# Mutating an antibody Fv against a Streptomyces tetratricopeptide repeat protein

The target, a tetratricopeptide repeat protein from Streptomyces: MAWIASERGDHYRLTGRHEEASAALRDCLSREPEDANSWAILGELHRLRGEYEEALRHLDHALSPSPDYGYAYAERARVYVALGRTEEARADLERSPTRDGS

The starting Fv, numbered sequentially along each chain: VH: DVKLVESGGGLVKLGGSLKLSCAASGFTFSKYWMSWVRQTPEKRLELVATISGYEGNKYHPDTMKGRFTISRDNAKNTLYLQMSSLKSEDTALYYCARARDPFTGALEYWGQGTTLTVSS VL: DVVMTQTPLSLPVSLGDPASISCRSSQSLDKSFGDTGLHWYLQKPGQSPKLLIYKASNRASGVPDKFSGSGSGTDFTLKISRVEAEDQGVYFCSQDKSLLPTFGGGTKLEIK

Every structure and binding outcome here is computed, and none is measured.

## Step 1: VL D96S

Q: What happens when VL D96, in CDR-L3, becomes serine?

A: Predicted binding is reduced, so the starting Fv remains the working design. The aspartate is linked to target R57 by a backbone hydrogen bond, and its charge may suit that arginine. The mutant cannot be placed reliably, leaving its contacts unknown.

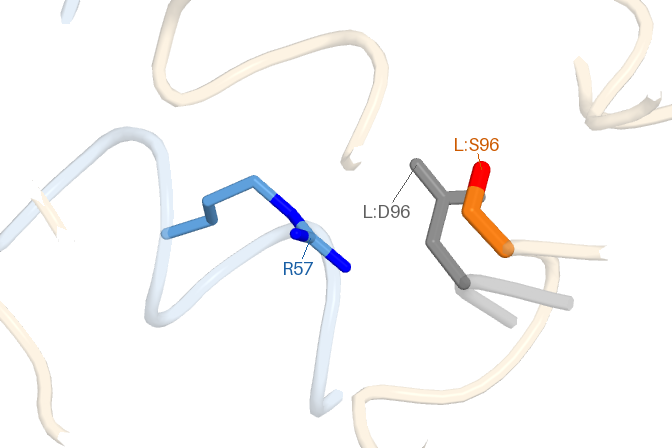
VL D96S beside target R57, with the old side chain gray, the new one orange and the target blue. Dashes in these pictures mark polar contacts in a single prediction; a bond that most other predictions lack is treated as absent in the text.

## Step 2: VL S32T

Q: How does threonine fare in place of VL S32, in CDR-L1?

A: It gives a poorer predicted binder, and serine stays. Serine hydrogen-bonds to target R49 and E51 while resting against R49. An extra methyl group might crowd this arrangement, though the mutant's position is too uncertain to tell.

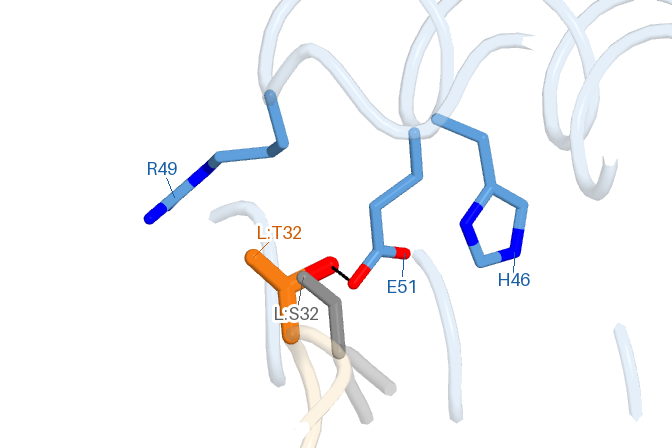
VL S32T with target H46, R49 and E51.

## Step 3: VH F103I

Q: What if VH F103, in CDR-H3, trades its ring for isoleucine?

A: Predicted binding is improved, and the mutation enters the working design. Phenylalanine lies against target R26, L29 and W39; isoleucine keeps W39 and otherwise meets R57, H58 and H61. VL S98 also gains a backbone hydrogen bond to target R57. The smaller, branched side chain may let the loop settle against that helix.

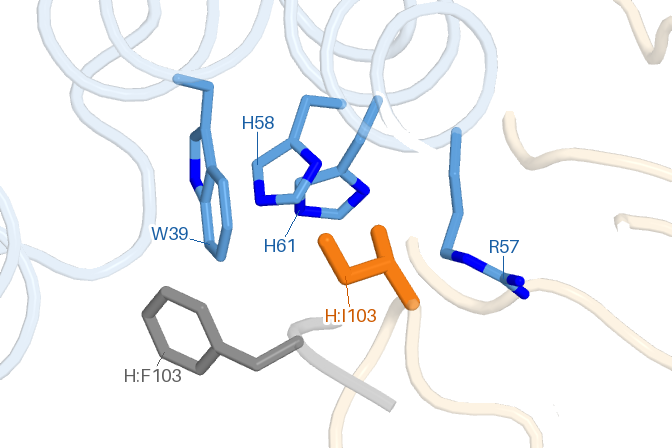
VH F103I with target W39, R57, H58 and H61, the old binder laid onto the new pose.

## Step 4: VL K31N

Q: What follows from putting neutral asparagine at VL K31, in CDR-L1?

A: Predicted affinity decreases sharply, so lysine is kept. It packs against target E54 and forms a salt bridge with it, which probably outweighs any repulsion from nearby target R57. Asparagine cannot supply that charge, and no dependable model of its complex emerges.

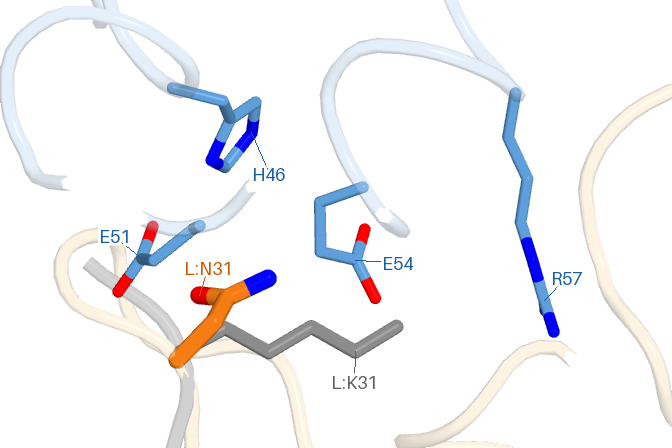
VL K31N with target H46, E51, E54 and R57.

## Step 5: VH G53S/VH Y54G/VL S98T

Q: What do VH G53S/Y54G in CDR-H2 and VL S98T in CDR-L3 do together?

A: They make a better predicted binder, and all three are carried forward. At VH 53, a glancing contact with target S64 becomes hydrogen bonds to H61 and S64. VH 54 exchanges packing against target S64 and P65 for a backbone hydrogen bond to S64. VL 98 keeps its backbone bond to target R57 and adds packing against E53. Since they arrive together, none can be credited alone.

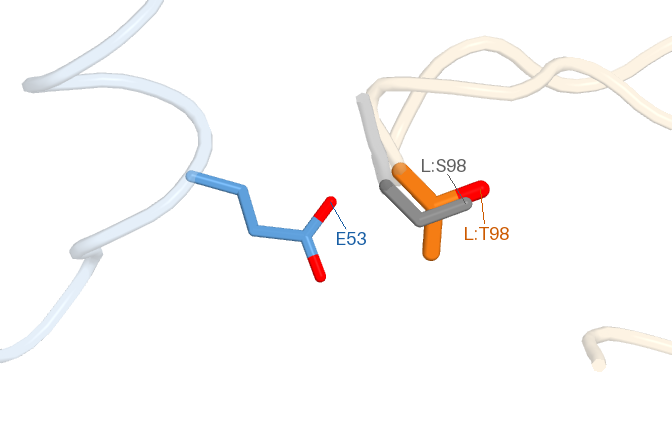
VL S98T beside target E53.

## Step 6: VL D96Y

Q: Back at VL D96, what does tyrosine do?

A: Predicted binding is much weaker, and aspartate remains, with its backbone bond to target R57. The mutant has no trustworthy placement. Both a small and a large neutral replacement fare worse, suggesting that the charge matters and that bulk adds a further cost.

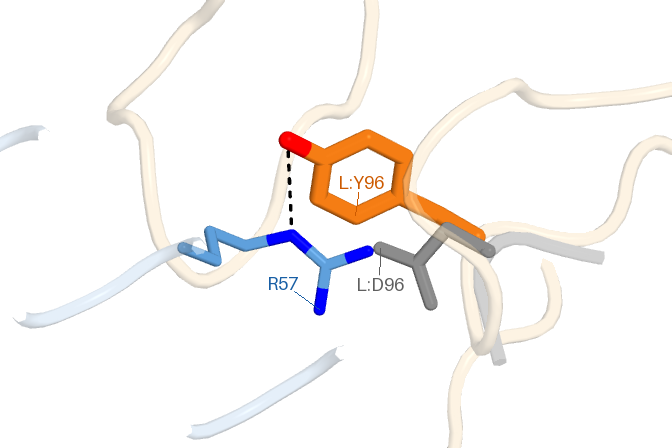
VL D96Y beside target R57.

## Step 7: VH W33Q

Q: Suppose VH W33, in CDR-H1, becomes glutamine. What then?

A: Predicted affinity increases, and the working design takes the mutation. Tryptophan packs against target R57 and D60, whereas glutamine only grazes R57. VH S52 gains packing against target D60, and VL L99 loses its contact with target R57. A smaller polar residue may suit this charged surface better than a bulky ring.

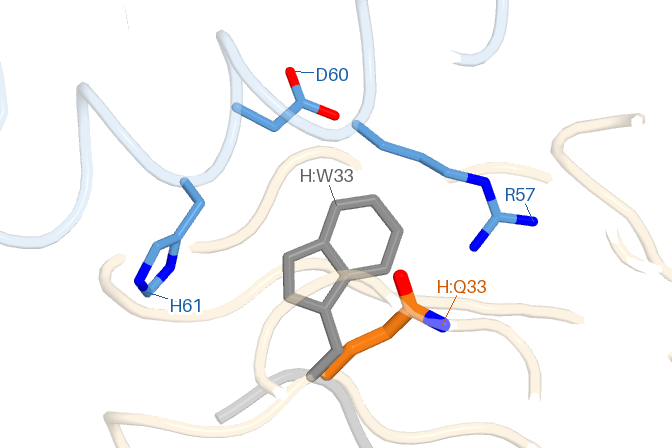
VH W33Q with target R57, D60 and H61.

## Step 8: VL S32R

Q: How does arginine compare with serine at VL 32?

A: The mutant is expected to be a far weaker binder and is set aside. Its binding geometry is unresolved. Arginine could in principle pair with target E51, but serine also bonds to the positive R49. Together with threonine's result, this suggests a site with room only for a small side chain.

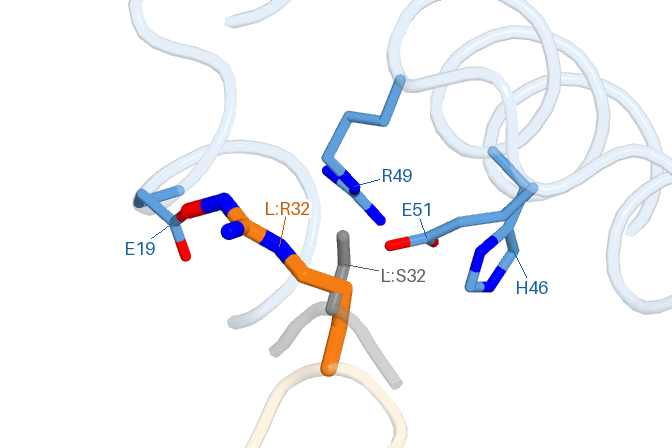
VL S32R with target E19, H46, R49 and E51.

## Step 9: VH A99G

Q: What comes of removing the methyl group of VH A99, in CDR-H3?

A: Predicted binding is stronger, and glycine joins the working design. Neither residue touches the target consistently, so contacts do not explain the gain. An effect on loop shape is one possibility.

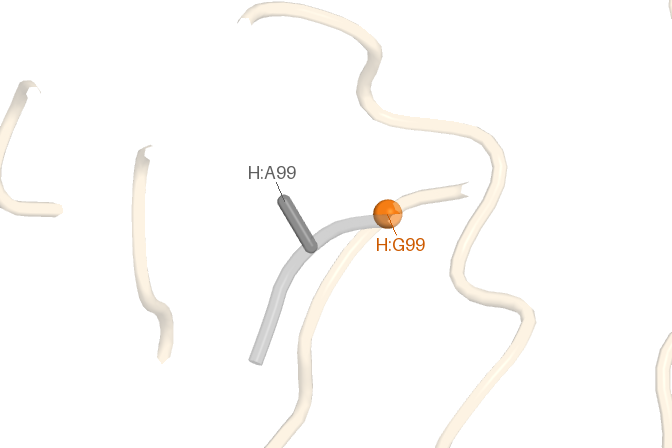
VH A99G, with no target residue near enough to draw.

## Step 10: VH S52G

Q: And what does glycine do at VH S52, in CDR-H2?

A: Predicted binding is reduced, so serine is retained. Its packing against target D60 disappears, as do the hydrogen bonds from VH N57 to target D60 and Y80 and the contact of VH P102 with target H61. VL L99 regains target R57, apparently too little compensation. Serine may help position its neighbours.

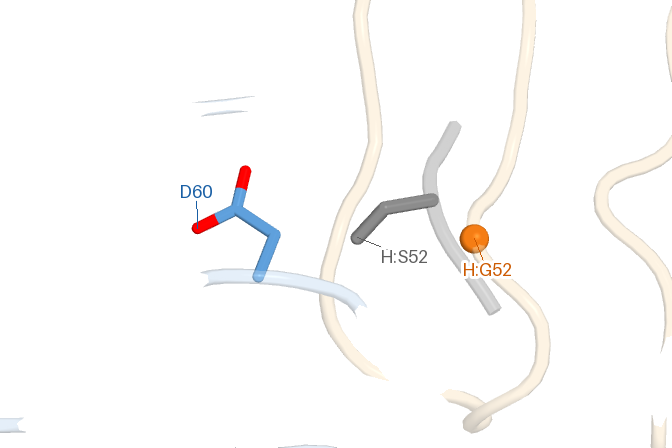
VH S52G beside target D60.

## Step 11: VL L99S

Q: What if VL L99, in CDR-L3, becomes a small, polar serine?

A: Predicted affinity decreases, and leucine stays. Leucine lies against target E53 and L56, with a backbone hydrogen bond to E53. Serine keeps only the E53 packing, and VL D96 stops packing against target R57. A longer nonpolar side chain seems necessary to reach target L56.

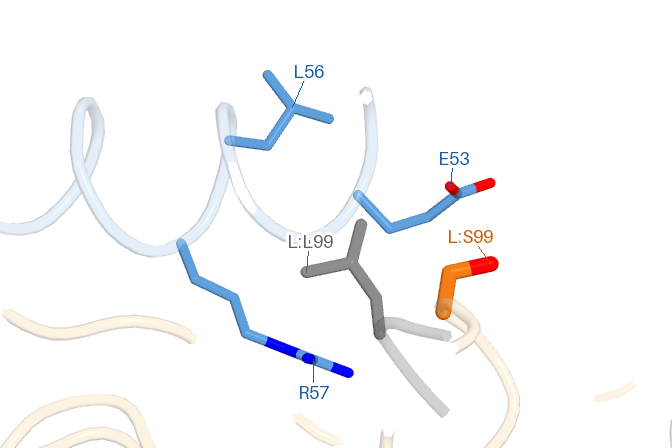
VL L99S with target E53, L56 and R57.

## Step 12: VH S52T/S53G/I103F

Q: What happens when VH S52T accompanies a return to the starting residues at VH 53 and 103?

A: The result is a far poorer predicted binder, and none of the mutations is kept. In the working design, VH S52 meets target D60, VH S53 hydrogen-bonds to target H61, and VH I103 sits among target W39, R57, H58 and H61. The mutant complex is too uncertain to read, and this step cannot apportion the loss.

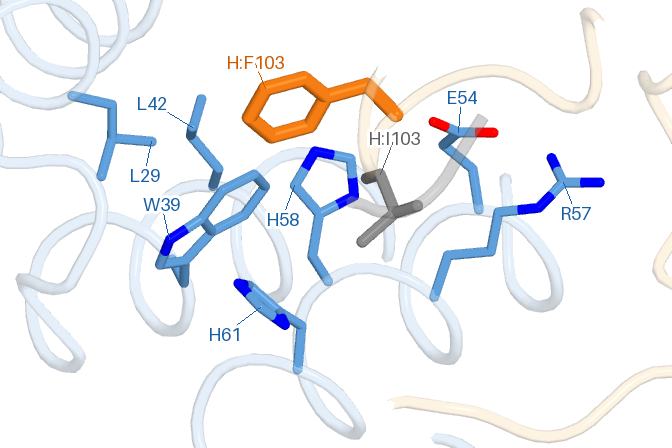
VH I103F with target L29, W39, L42, E54, R57, H58 and H61, the variant laid onto the earlier design's pose.

## Step 13: VL T98Y

Q: How does tyrosine fare at VL T98, in CDR-L3?

A: Predicted binding is greatly reduced, so threonine remains. The backbone bond to target R57 survives, but packing against E53 goes, and VL F33 loses a backbone bond to target R26. The ring may fit poorly enough to disturb CDR-L1 too.

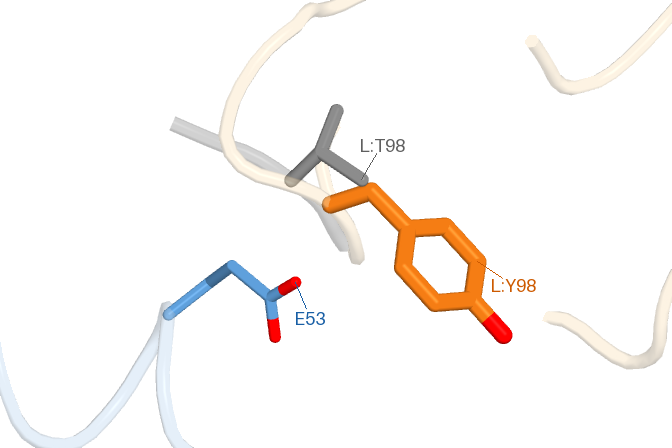
VL T98Y beside target E53.

## Step 14: VH I103F

Q: What does VH I103F do on its own?

A: Predicted affinity decreases steeply, and isoleucine is kept. Phenylalanine touches the same target residues, W39, R57, H58 and H61, but lacks the backbone hydrogen bond to R57 that isoleucine now has. Target R57 also loses packing from VL D96 and gains it from VL L99. Shape, then, seems to matter beyond hydrophobicity, and this mutation could suffice to explain step 12.

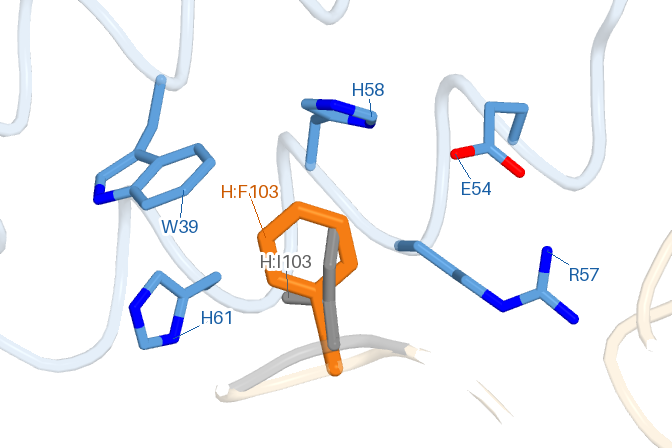
VH I103F with target W39, E54, R57, H58 and H61.

## Step 15: VH G54S

Q: What follows when VH G54, in CDR-H2, becomes serine?

A: The mutant is expected to be a weaker binder and is dropped. Glycine's backbone hydrogen bond to target S64 gives way to a marginal contact, and VL D96 no longer packs against target R57. That bond may depend on a backbone shape that glycine adopts more easily.

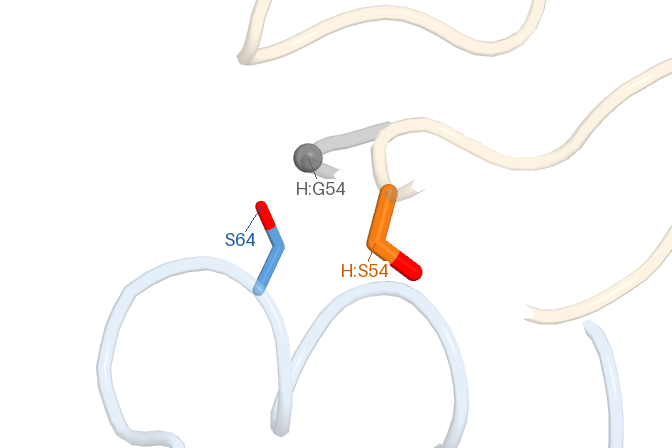
VH G54S beside target S64.

## Step 16: VH G54N

Q: And asparagine at VH G54?

A: Predicted binding is far weaker, so glycine stays. Asparagine rests against target S64 without the backbone bond, and VL D96 again loses its packing against target R57. The original tyrosine also lacks that bond, supporting the idea that side chains here hinder it.

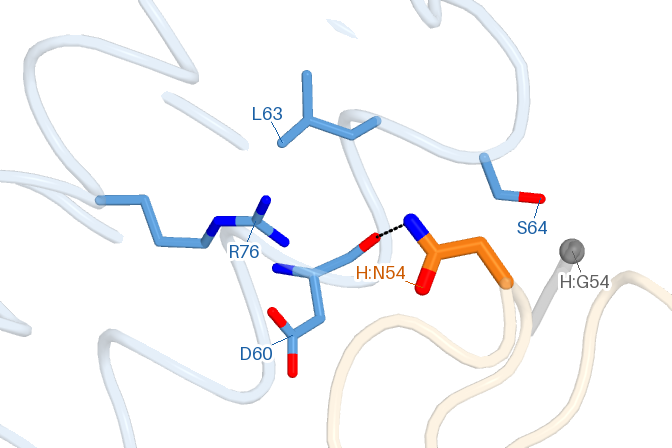
VH G54N with target D60, L63, S64 and R76.

## Step 17: VH Y59W

Q: What is the effect of tryptophan in place of VH Y59, in CDR-H2?

A: It yields a poorer predicted binder, and tyrosine is retained. Tyrosine hydrogen-bonds to target D60, which tryptophan only brushes. Packing against target R57 also passes from VL D96 to VL L99. The hydroxyl probably reaches the carboxylate in a way the indole cannot.

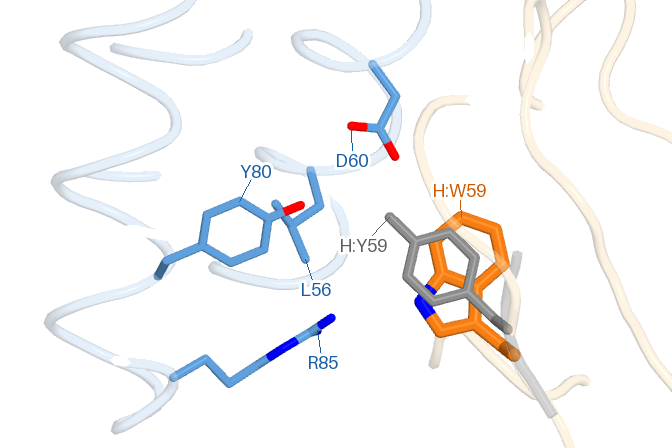
VH Y59W with target L56, D60, Y80 and R85.

## Step 18: VL T98D

Q: What does aspartate do at VL T98?

A: Predicted affinity decreases, and threonine stays. The backbone bond to target R57 persists, but packing against E53 is replaced by a close approach of negative charges. Repulsion plausibly outweighs the new packing of VH Y59 against target D60 and VL L99 against target R57.

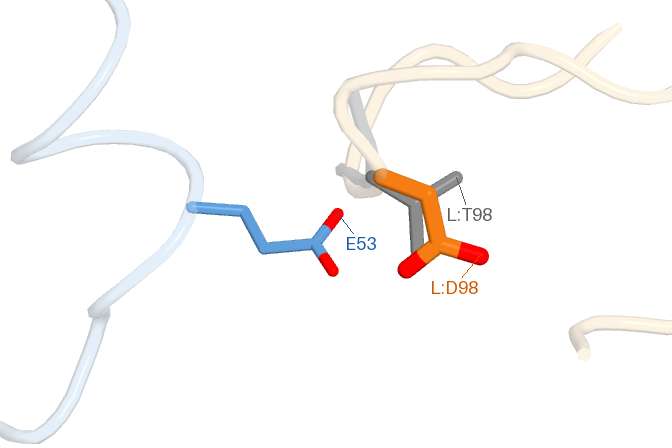
VL T98D beside target E53.

## The resulting design

The best design overall carries VH W33Q/G53S/Y54G/A99G/F103I and VL S98T. It is expected to be a much stronger binder than the starting Fv, and its interface is modelled with confidence.

Its sequence: VH: DVKLVESGGGLVKLGGSLKLSCAASGFTFSKYQMSWVRQTPEKRLELVATISSGEGNKYHPDTMKGRFTISRDNAKNTLYLQMSSLKSEDTALYYCARGRDPITGALEYWGQGTTLTVSS VL: DVVMTQTPLSLPVSLGDPASISCRSSQSLDKSFGDTGLHWYLQKPGQSPKLLIYKASNRASGVPDKFSGSGSGTDFTLKISRVEAEDQGVYFCSQDKTLLPTFGGGTKLEIK

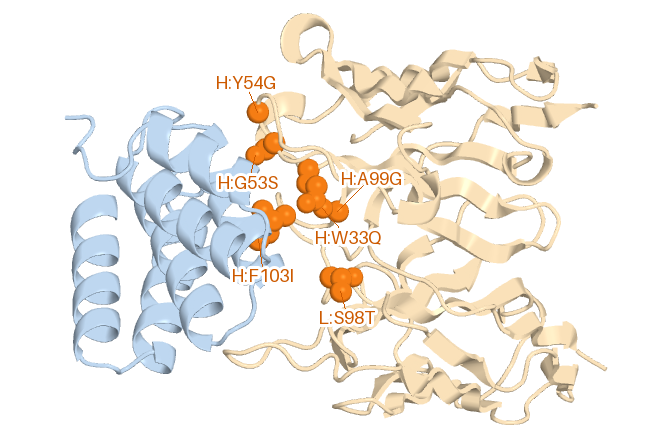
The whole final complex, with the target pale blue, the binder pale orange and side chains that differ from the start as orange spheres.

## What this target wants from a binder

The predictions favor a binder gathered along the target helix that runs through E53, R57, D60, H61 and S64. In CDR-H3, they prefer branched, nonpolar isoleucine at VH 103, against target W39, R57, H58 and H61, and glycine at VH 99. In CDR-H2, they favor serine at VH 52, glycine at VH 54 and tyrosine at VH 59, around target D60 and S64. VH S53 bonds to target H61, though its contribution is never isolated. At VH 33, glutamine is preferred to tryptophan.

On the light chain, the predictions favor positive VL K31 opposite target E54, small polar VL S32 beside target R49 and E51, and acidic VL D96 near target R57. VL T98 and L99 supply packing around target E53 and L56. VL F33 covers a broad patch including target L45 and H46, and VL D35 pairs with target R26, but neither is tested by mutation.

The models argue against aromatic rings at VH 103, VL 96 and VL 98, a side chain at VH 54, larger residues at VL 32, and a negative charge beside target E53. They also disfavor neutralizing VL K31 or trimming VH S52 or VL L99.